# Mutations in a minibinder against a Streptomyces ricin B lectin domain

The binder covered an exposed strand edge and an adjoining hydrophobic patch on its target, a ricin B lectin domain-containing protein from Streptomyces sp. MUSC 14. All structures and binding outcomes were computed, and nothing was measured.

Target sequence: MVAGSAAVAGSLLFMGTGTASAMPIPPGGGGTVSLHNEATGKCVDDSSYGLRDFGCQNPTGPYAGFQQFALSQQSDGTWVFQNVATGKCVDDSNYGLRDFGCQDQSGPYAGFQRFRFS

Starting design (91 residues): MKKYVIEFSKIKSLRLMLKIAVAALEQKDEKEIEELVESGSRYKVPLEIRGKKITFYVTVRRDENGNLVLRIEVAESSKSIFDEIEKEEER

Structure prediction before any mutation:
């Protein structure tokens, strides 16, 4: 009989309220990044082969989305990376850095997909 | 939709690349990034990684597709400390 508390907690996860970040990509998926690794000559890629470094694809070609990640800021100021092609999120847990289904931000596994730099 | 390319010079760890990308992007808004393209100036991103202070430099250019490209490189003064951190990440 505590349904009201869950509804209030759910509403606090909304990130459309205009908390300003200095980032050039607005919260809520207004833009994407691709990550180029000069040390390997490759790009960060997510596909059915998992999250990996892979040969950089033509950014206007049919495979570009596998190397593009939408950034989405969370209520605690951290960021989630969601792959444009696979719809999966970058996840870092005791299983290592990988792609994984994007988690509910109120759930017990959301922290593995939130990235912050102190 | 805006597309940004983040290029990492001499950075091997994917985990660190993700975190550094966020830190670099958080330093400047879109207008400031456009101004850096025009001026050719670079900016510093001072970070703390595993209790150590590491400085990165970011330069910005526009590529032939019109994308904004942020090139991130570790400052020379931080290079040996960062190399040690990356060796630990390669495990």
């Amino acid at each position: 009989m505590v349904a009201g508390s869950a509804a209030v907690a759910g509403s606090l996860l909304f990130m459309g309220t205009g908390t300003a970040s200095a980032m050039p990509i607005p919260p809520g998926g207004g833009g994407t990044v691709s990550l180029h690794n000069e040390a390997t000559g490759k790009c960060v890629d997510d596909s059915s082969y998992g999250l990996r470094d892979f040969g950089c694809q033509n950014p206007t070609g049919p495979y570009a989305g596998f190397q593009q990640f939408a950034l989405s800021q969370q209520s605690d100021g951290t960021w989630v990376f969601q792959n444009v092609a696979t719809g999966k999120c970058v996840d870092d847990s005791n299983y290592g850095l990988r792609d994984f289904g994007c988690q509910d931000q109120s759930g017990p596994y959301a922290g593995f997909q939130r990235f912050r730099f102190s | 939709m805006k597309k940004y390319v983040i290029e990492f010079s001499k950075i091997k760890s994917l985990r660190l690349m993700l975190k550094i990308a966020v830190a670099a992007l958080e330093q400047k808004d879109e207008k400031e990034i456009e101004e850096l393209v025009e001026s050719g100036s670079r900016y510093k991103v001072p970070l703390e990684i595993r209790g150590k202070k590491i400085t990165f430099y970011v330069t910005v250019r526009r590529d032939e597709n019109g994308n904004l490209v942020l090139r991130i490189e570790v400052a020379e003064s931080s290079k040996s400390i960062f190399d040690e951190i990356e060796k630990e990440e390669e495990r």

The binder's first strand paired with the target backbone from T32 to E38. Its first helix lay across target L35, W79, F81, L97, F115 and F117. Each mutant was made from, and compared with, the current lead, initially the starting design.

## S9I

S9I left predicted binding about the same and was not kept. In the loop after the binder's first strand, serine had only grazed target E38, whereas isoleucine rested against it. The salt bridge from binder R71 to E38 was lost, possibly offsetting any gain.

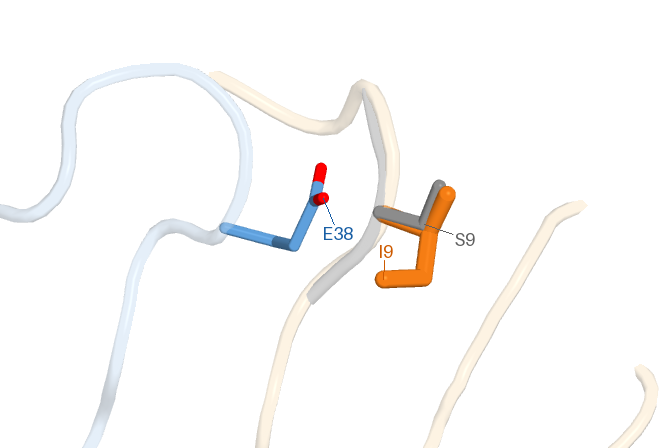
S9I beside target E38, with the old side chain in gray, the new one in orange and the target in blue. These views use one predicted model apiece and draw its polar contacts as dashes; the text counts only contacts that most of the models share.

## L18A+A23I+E26M

This mutant was a much poorer predicted binder, with no reliable pose. In the binder's first helix, L18 had contacted target L35, F81, L97 and F115, A23 had touched F117, and E26 had hydrogen-bonded to W79. Shortening L18 plausibly hollowed out the interface, although no mutation was tested alone.

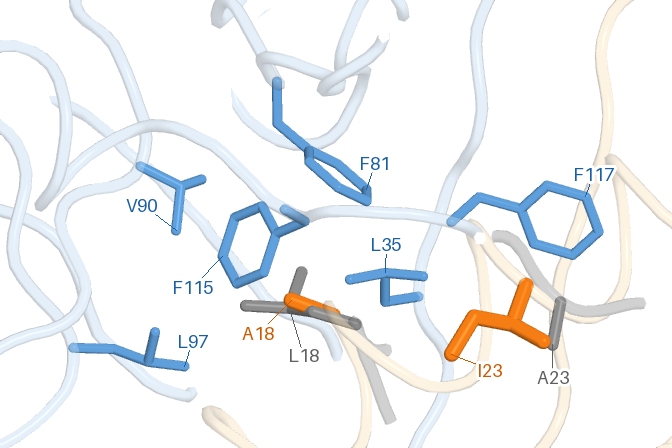
L18A and A23I with target L35, F81, V90, L97, F115 and F117.

## L14M

L14M gave a better predicted binder and became the current lead. Leucine at this first-helix position had contacted target V44, L51 and L97. Methionine kept those partners and added R52, suggesting that its flexible side chain covered the patch more fully.

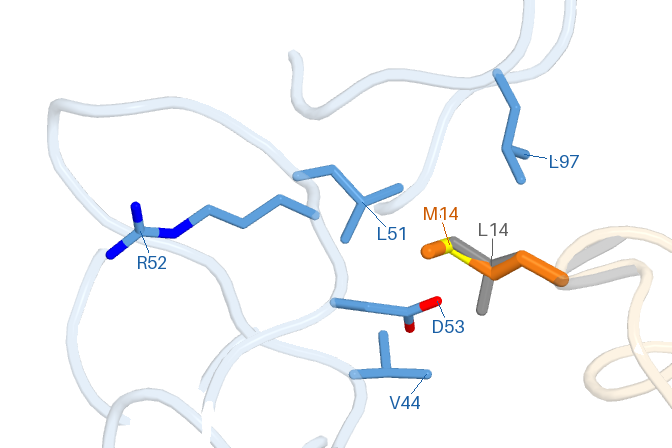
L14M among target V44, L51, R52, D53 and L97.

## I6V

Predicted binding changed little with I6V, and the current lead stayed. Valine preserved the binder strand's backbone hydrogen bonds to target S34 and H36 and its contact with L35, and also touched V33. Both residues are hydrophobic and β-branched, which probably explained the tolerance.

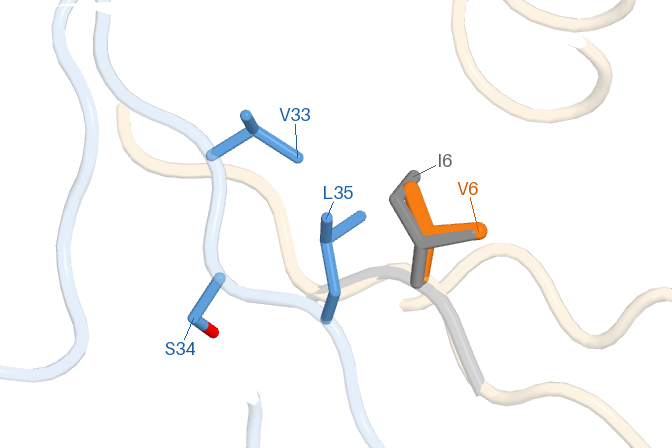
I6V near target V33, S34 and L35, with the old binder overlaid on the new pose.

## V5I+I20D+E26Y

These mutations produced a much poorer predicted binder that could not be placed confidently. Binder V5 had rested on target H36, I20 had skimmed F117, and E26 had hydrogen-bonded to W79. A charge near F117 or the loss of the carboxylate facing W79 could have been responsible.

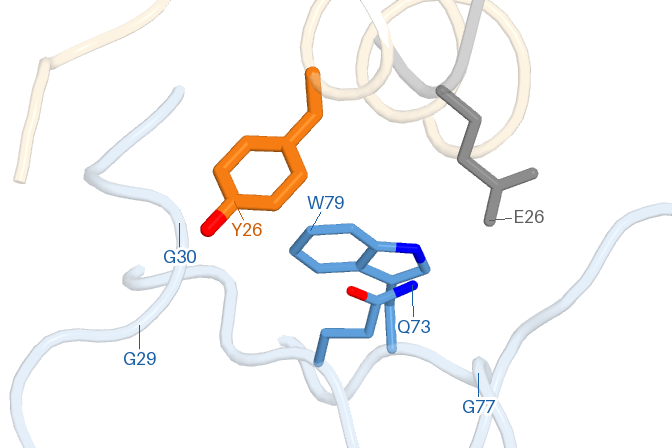
E26Y overlaid on the earlier pose, near target G29, G30, Q73, G77 and W79.

## F8W

F8W was a poorer predicted binder. Tryptophan retained the strand's backbone bonds to target H36 and E38 and extended its packing from L35 to H36 and N37. However, binder M1, V5 and R15 lost contact with target T32, H36 and L97, respectively, so the larger ring may have disturbed the fit elsewhere.

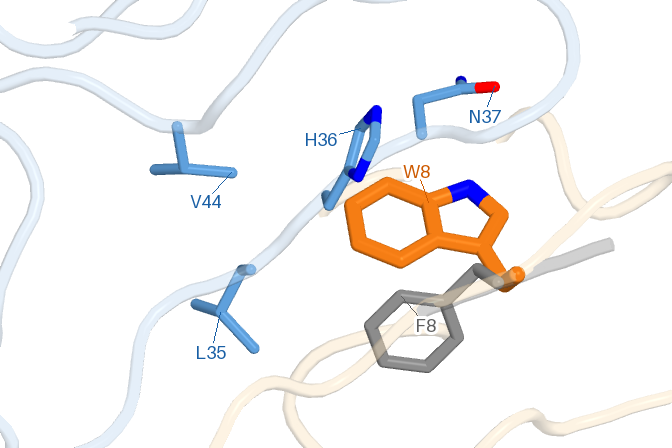
F8W with target L35, H36, N37 and V44.

## I49L

I49L yielded a comparable predicted binder and was not adopted. In the binder's second strand, isoleucine had touched target F117, while leucine made no consistent contact. That interaction appeared dispensable, perhaps because other binder residues also covered F117.

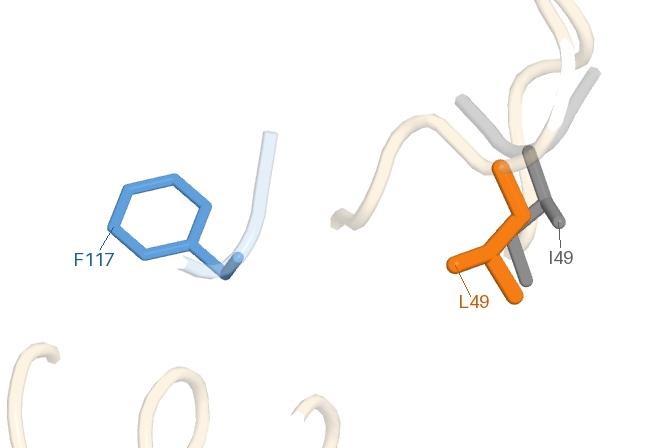
I49L beside target F117.

## F8V+M14E+E26L

The combination was a far poorer predicted binder and lacked a dependable pose. It shrank the side chain on target L35, put a charge where binder M14 had met target V44, L51 and L97, and removed the hydrogen-bond partner of W79. Any of these could have contributed.

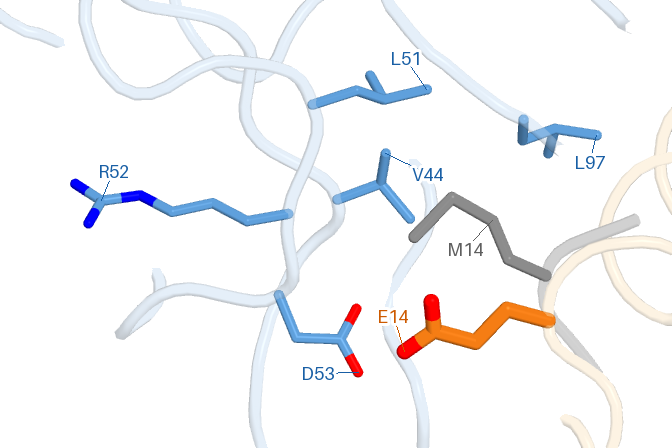
M14E with target V44, L51, R52, D53 and L97.

## I6N

I6N alone made a much poorer predicted binder, for which no confident complex emerged. Binder I6 had sat against target L35 in the middle of the paired strand. Since valine was tolerated, asparagine's polarity and weaker strand preference were likelier causes than its size.

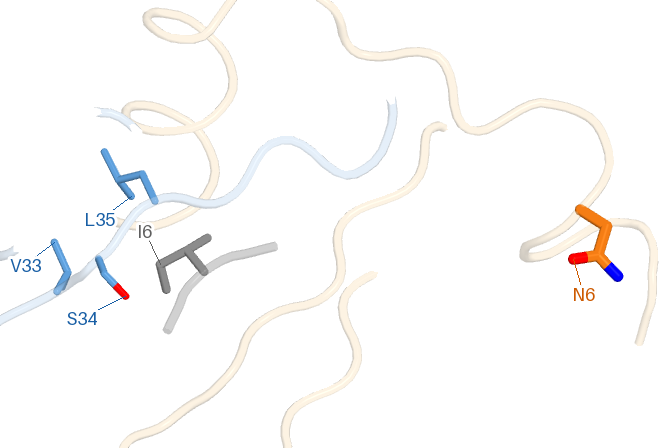
I6N overlaid on the earlier pose, beside target V33, S34 and L35.

## I11V+I33L+R71H

This mutant was a better predicted binder, and all three mutations entered the current lead. In the binder's fourth strand, H71 replaced the salt bridge to target E38 with a hydrogen bond. Loop residue V11 kept the backbone bond to target N37, and position 33 in the second helix had no stable target contact before or after. Binder M17 also gained contact with N37, but the improvement could not be assigned to one mutation.

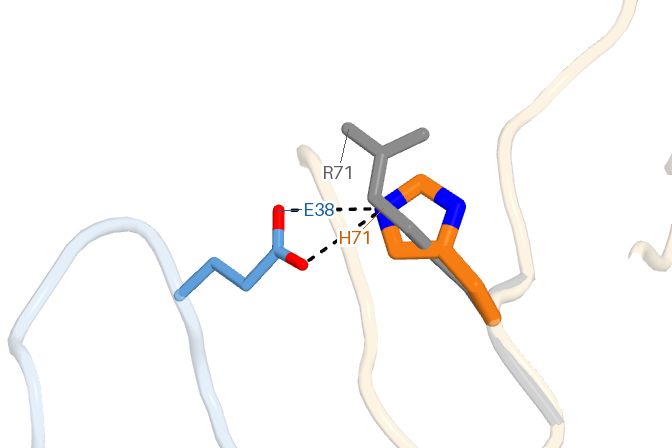
R71H beside target E38.

## E7S+L47V+N65T

The result was a similar predicted binder, leaving the current lead in place. Binder S7 exchanged a like-charge approach to target E38 for a hydrogen bond, V47 still touched F117, and T65 remained at the fringe of P59 and T60. Binder F8 lost contact with target L35, which may have cancelled any electrostatic benefit.

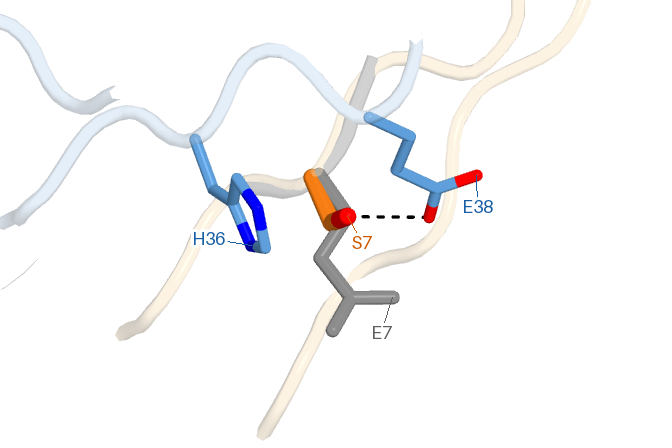
E7S with target H36 and E38.

## M14I

M14I was neither a better nor a poorer predicted binder and was not retained. Isoleucine kept target V44, R52 and L97 and traded L51 for D53. Like methionine, it reached R52, which the original leucine had not.

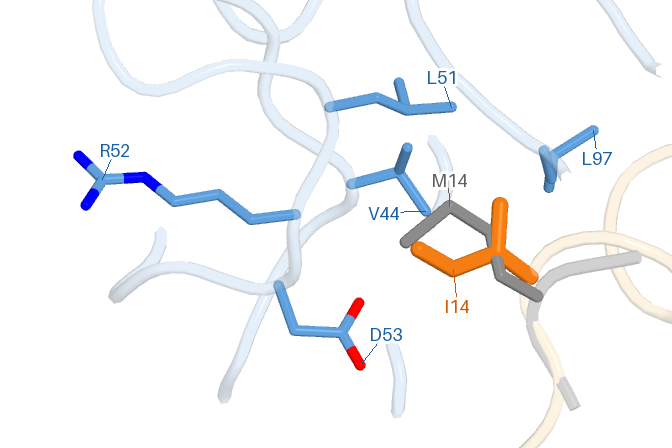
M14I among target V44, L51, R52, D53 and L97.

## R15V

A much poorer predicted binder resulted from R15V. From the first helix, arginine had formed a salt bridge with target D92 while lying against L97. Valine kept only L97, and binder A23 and L47 lost contact with target F117. The charge pair thus appeared to be an important anchor for the helix.

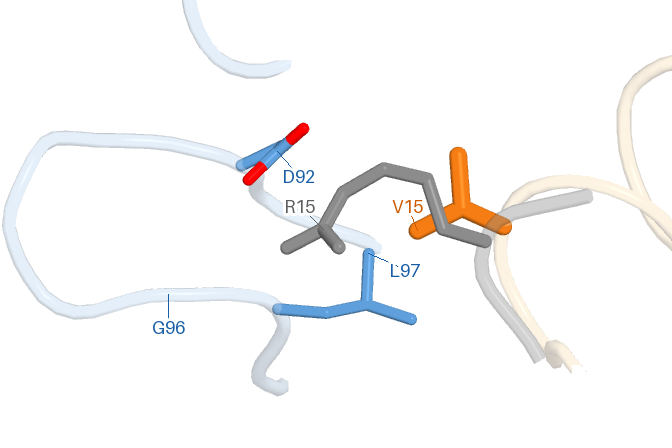
R15V with target D92, G96 and L97.

## V22L

V22L made a better predicted binder and was carried forward as the current lead. Valine in the first helix had reached target W79 and F81, and leucine added L71, F115 and R116. The longer aliphatic side chain probably filled this largely hydrophobic pocket more completely.

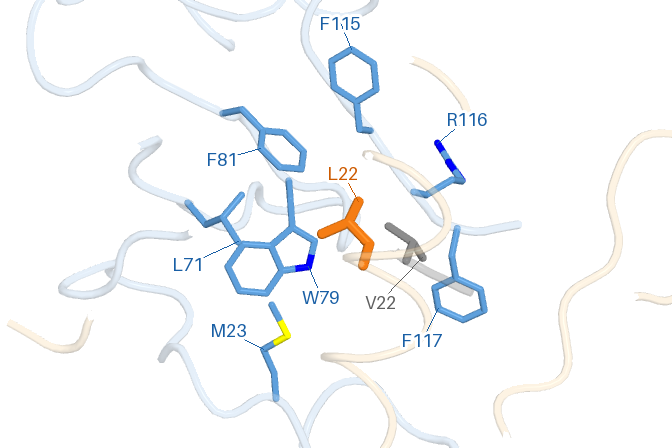
V22L among target M23, L71, W79, F81, F115, R116 and F117.

## M14I in the V22L background

With L22 present, M14I again gave an equivalent predicted binder, and methionine stayed. The same exchange of target L51 for D53 occurred, supporting the view that either hydrophobic side chain suited this site.

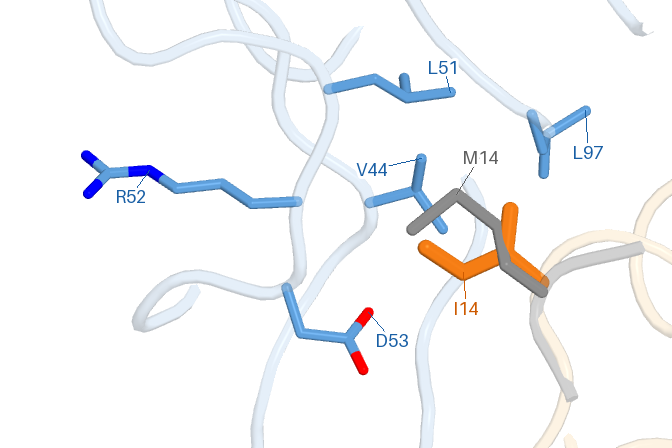
M14I with target V44, L51, R52, D53 and L97.

## K2N+M14Y+L22Y

This mutant was a far poorer predicted binder. Binder N2 kept its backbone bond to target T32 but lost the one to G30. Y14 hydrogen-bonded to the backbone of target L51 and touched R52 and D53, but gave up V44 and L97. Y22 left target L71, W79 and R116 for V90 and F117. The tyrosines may have been too bulky or polar for these sites, though their effects were not separated.

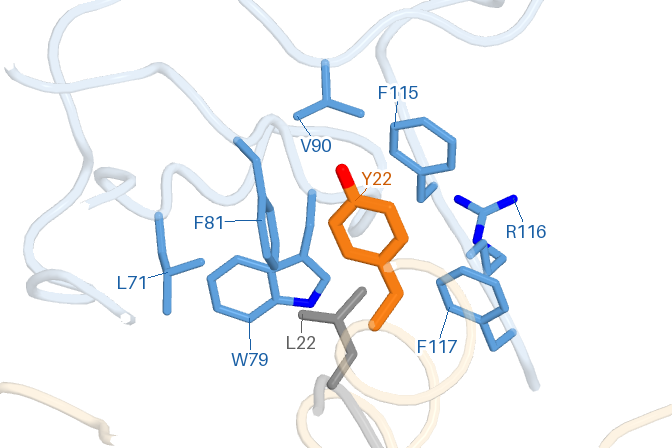
L22Y among target L71, W79, F81, V90, F115, R116 and F117.

## M14Q+R15T+E26R

Together these gave a much poorer predicted binder with no credible placement. Binder position 14 became polar over target V44, L51 and L97, and the helix lost the side chains that had bonded to D92 and W79. Given the R15V result, losing R15 might have been enough.

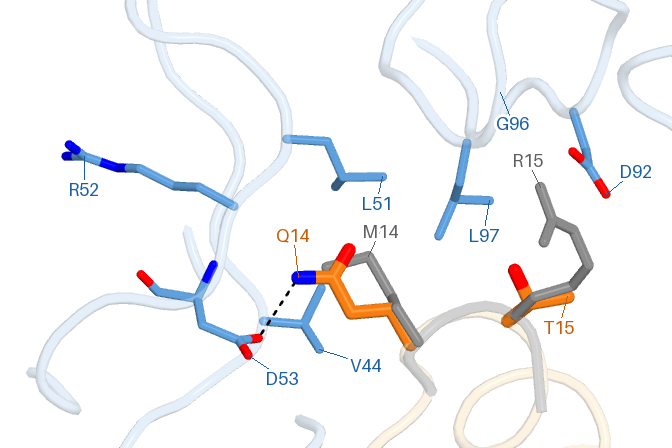
M14Q and R15T with target V44, L51, R52, D53, D92, G96 and L97.

## S9K

S9K made little difference to predicted binding and was set aside. Serine had brushed target E38 and A39, and lysine only grazed E38, forming no salt bridge despite its opposite charge. As with S9I, this loop side chain seemed to matter little.

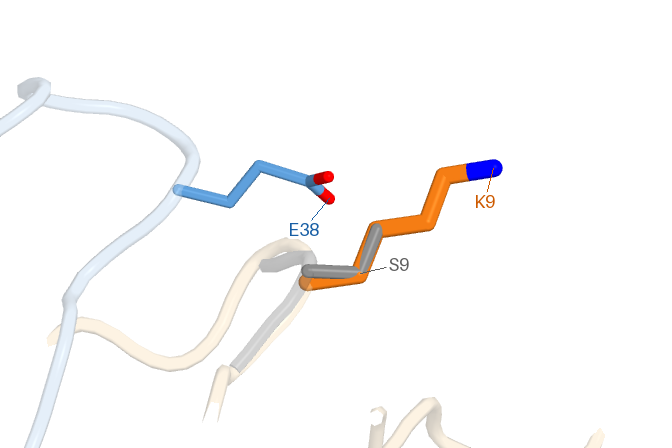
S9K beside target E38.

## Y4Q+F8D+Q27I

This set produced a much poorer predicted binder in a shifted pose. Binder Y4 had covered target P24 and I25, F8 had covered L35, and both had paired with the target backbone, while Q27 had scarcely reached A22. None of the replacements held a steady contact. Removing both aromatic rings probably unseated the strand.

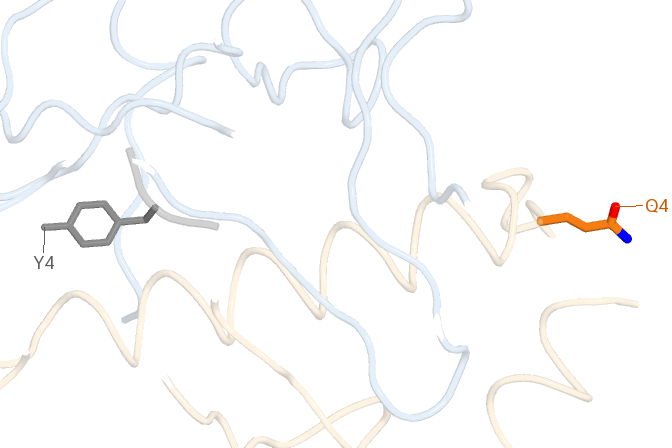
Y4Q with the old binder overlaid on the new pose and no target residue near enough to draw.

## I11V+L14M+V22L+I33L+R71H

The best design overall carried these five mutations. It was a much better predicted binder than the starting design, and its interface was modelled with confidence.

Final sequence: MKKYVIEFSKVKSMRLMLKIALAALEQKDEKELEELVESGSRYKVPLEIRGKKITFYVTVRRDENGNLVLHIEVAESSKSIFDEIEKEEER

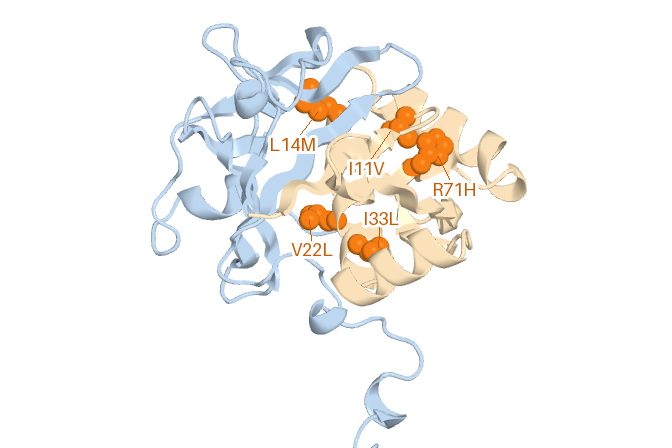
The final complex, with the target in pale blue, the binder in pale orange and the mutated side chains as orange spheres.

The predictions favored a binder strand paired with target T32 to E38, with a β-branched hydrophobic residue at binder position 6 and phenylalanine rather than tryptophan at 8. On the helix, they favored methionine or isoleucine at 14, arginine at 15 opposite target D92, and leucine at 22 in the pocket formed by target L71, W79, F81 and F115. Binder Y4, L18 and E26 also appeared worth preserving, although they were changed only in combinations.

Binder positions 9 and 49 tolerated the substitutions tried. The changes to avoid, according to the predictions, were a polar residue at 6, extra bulk at 8 and loss of the salt bridge at 15. With less certainty, the same applied to polar or charged residues at 8 and 14 and to tyrosine at 14 and 22.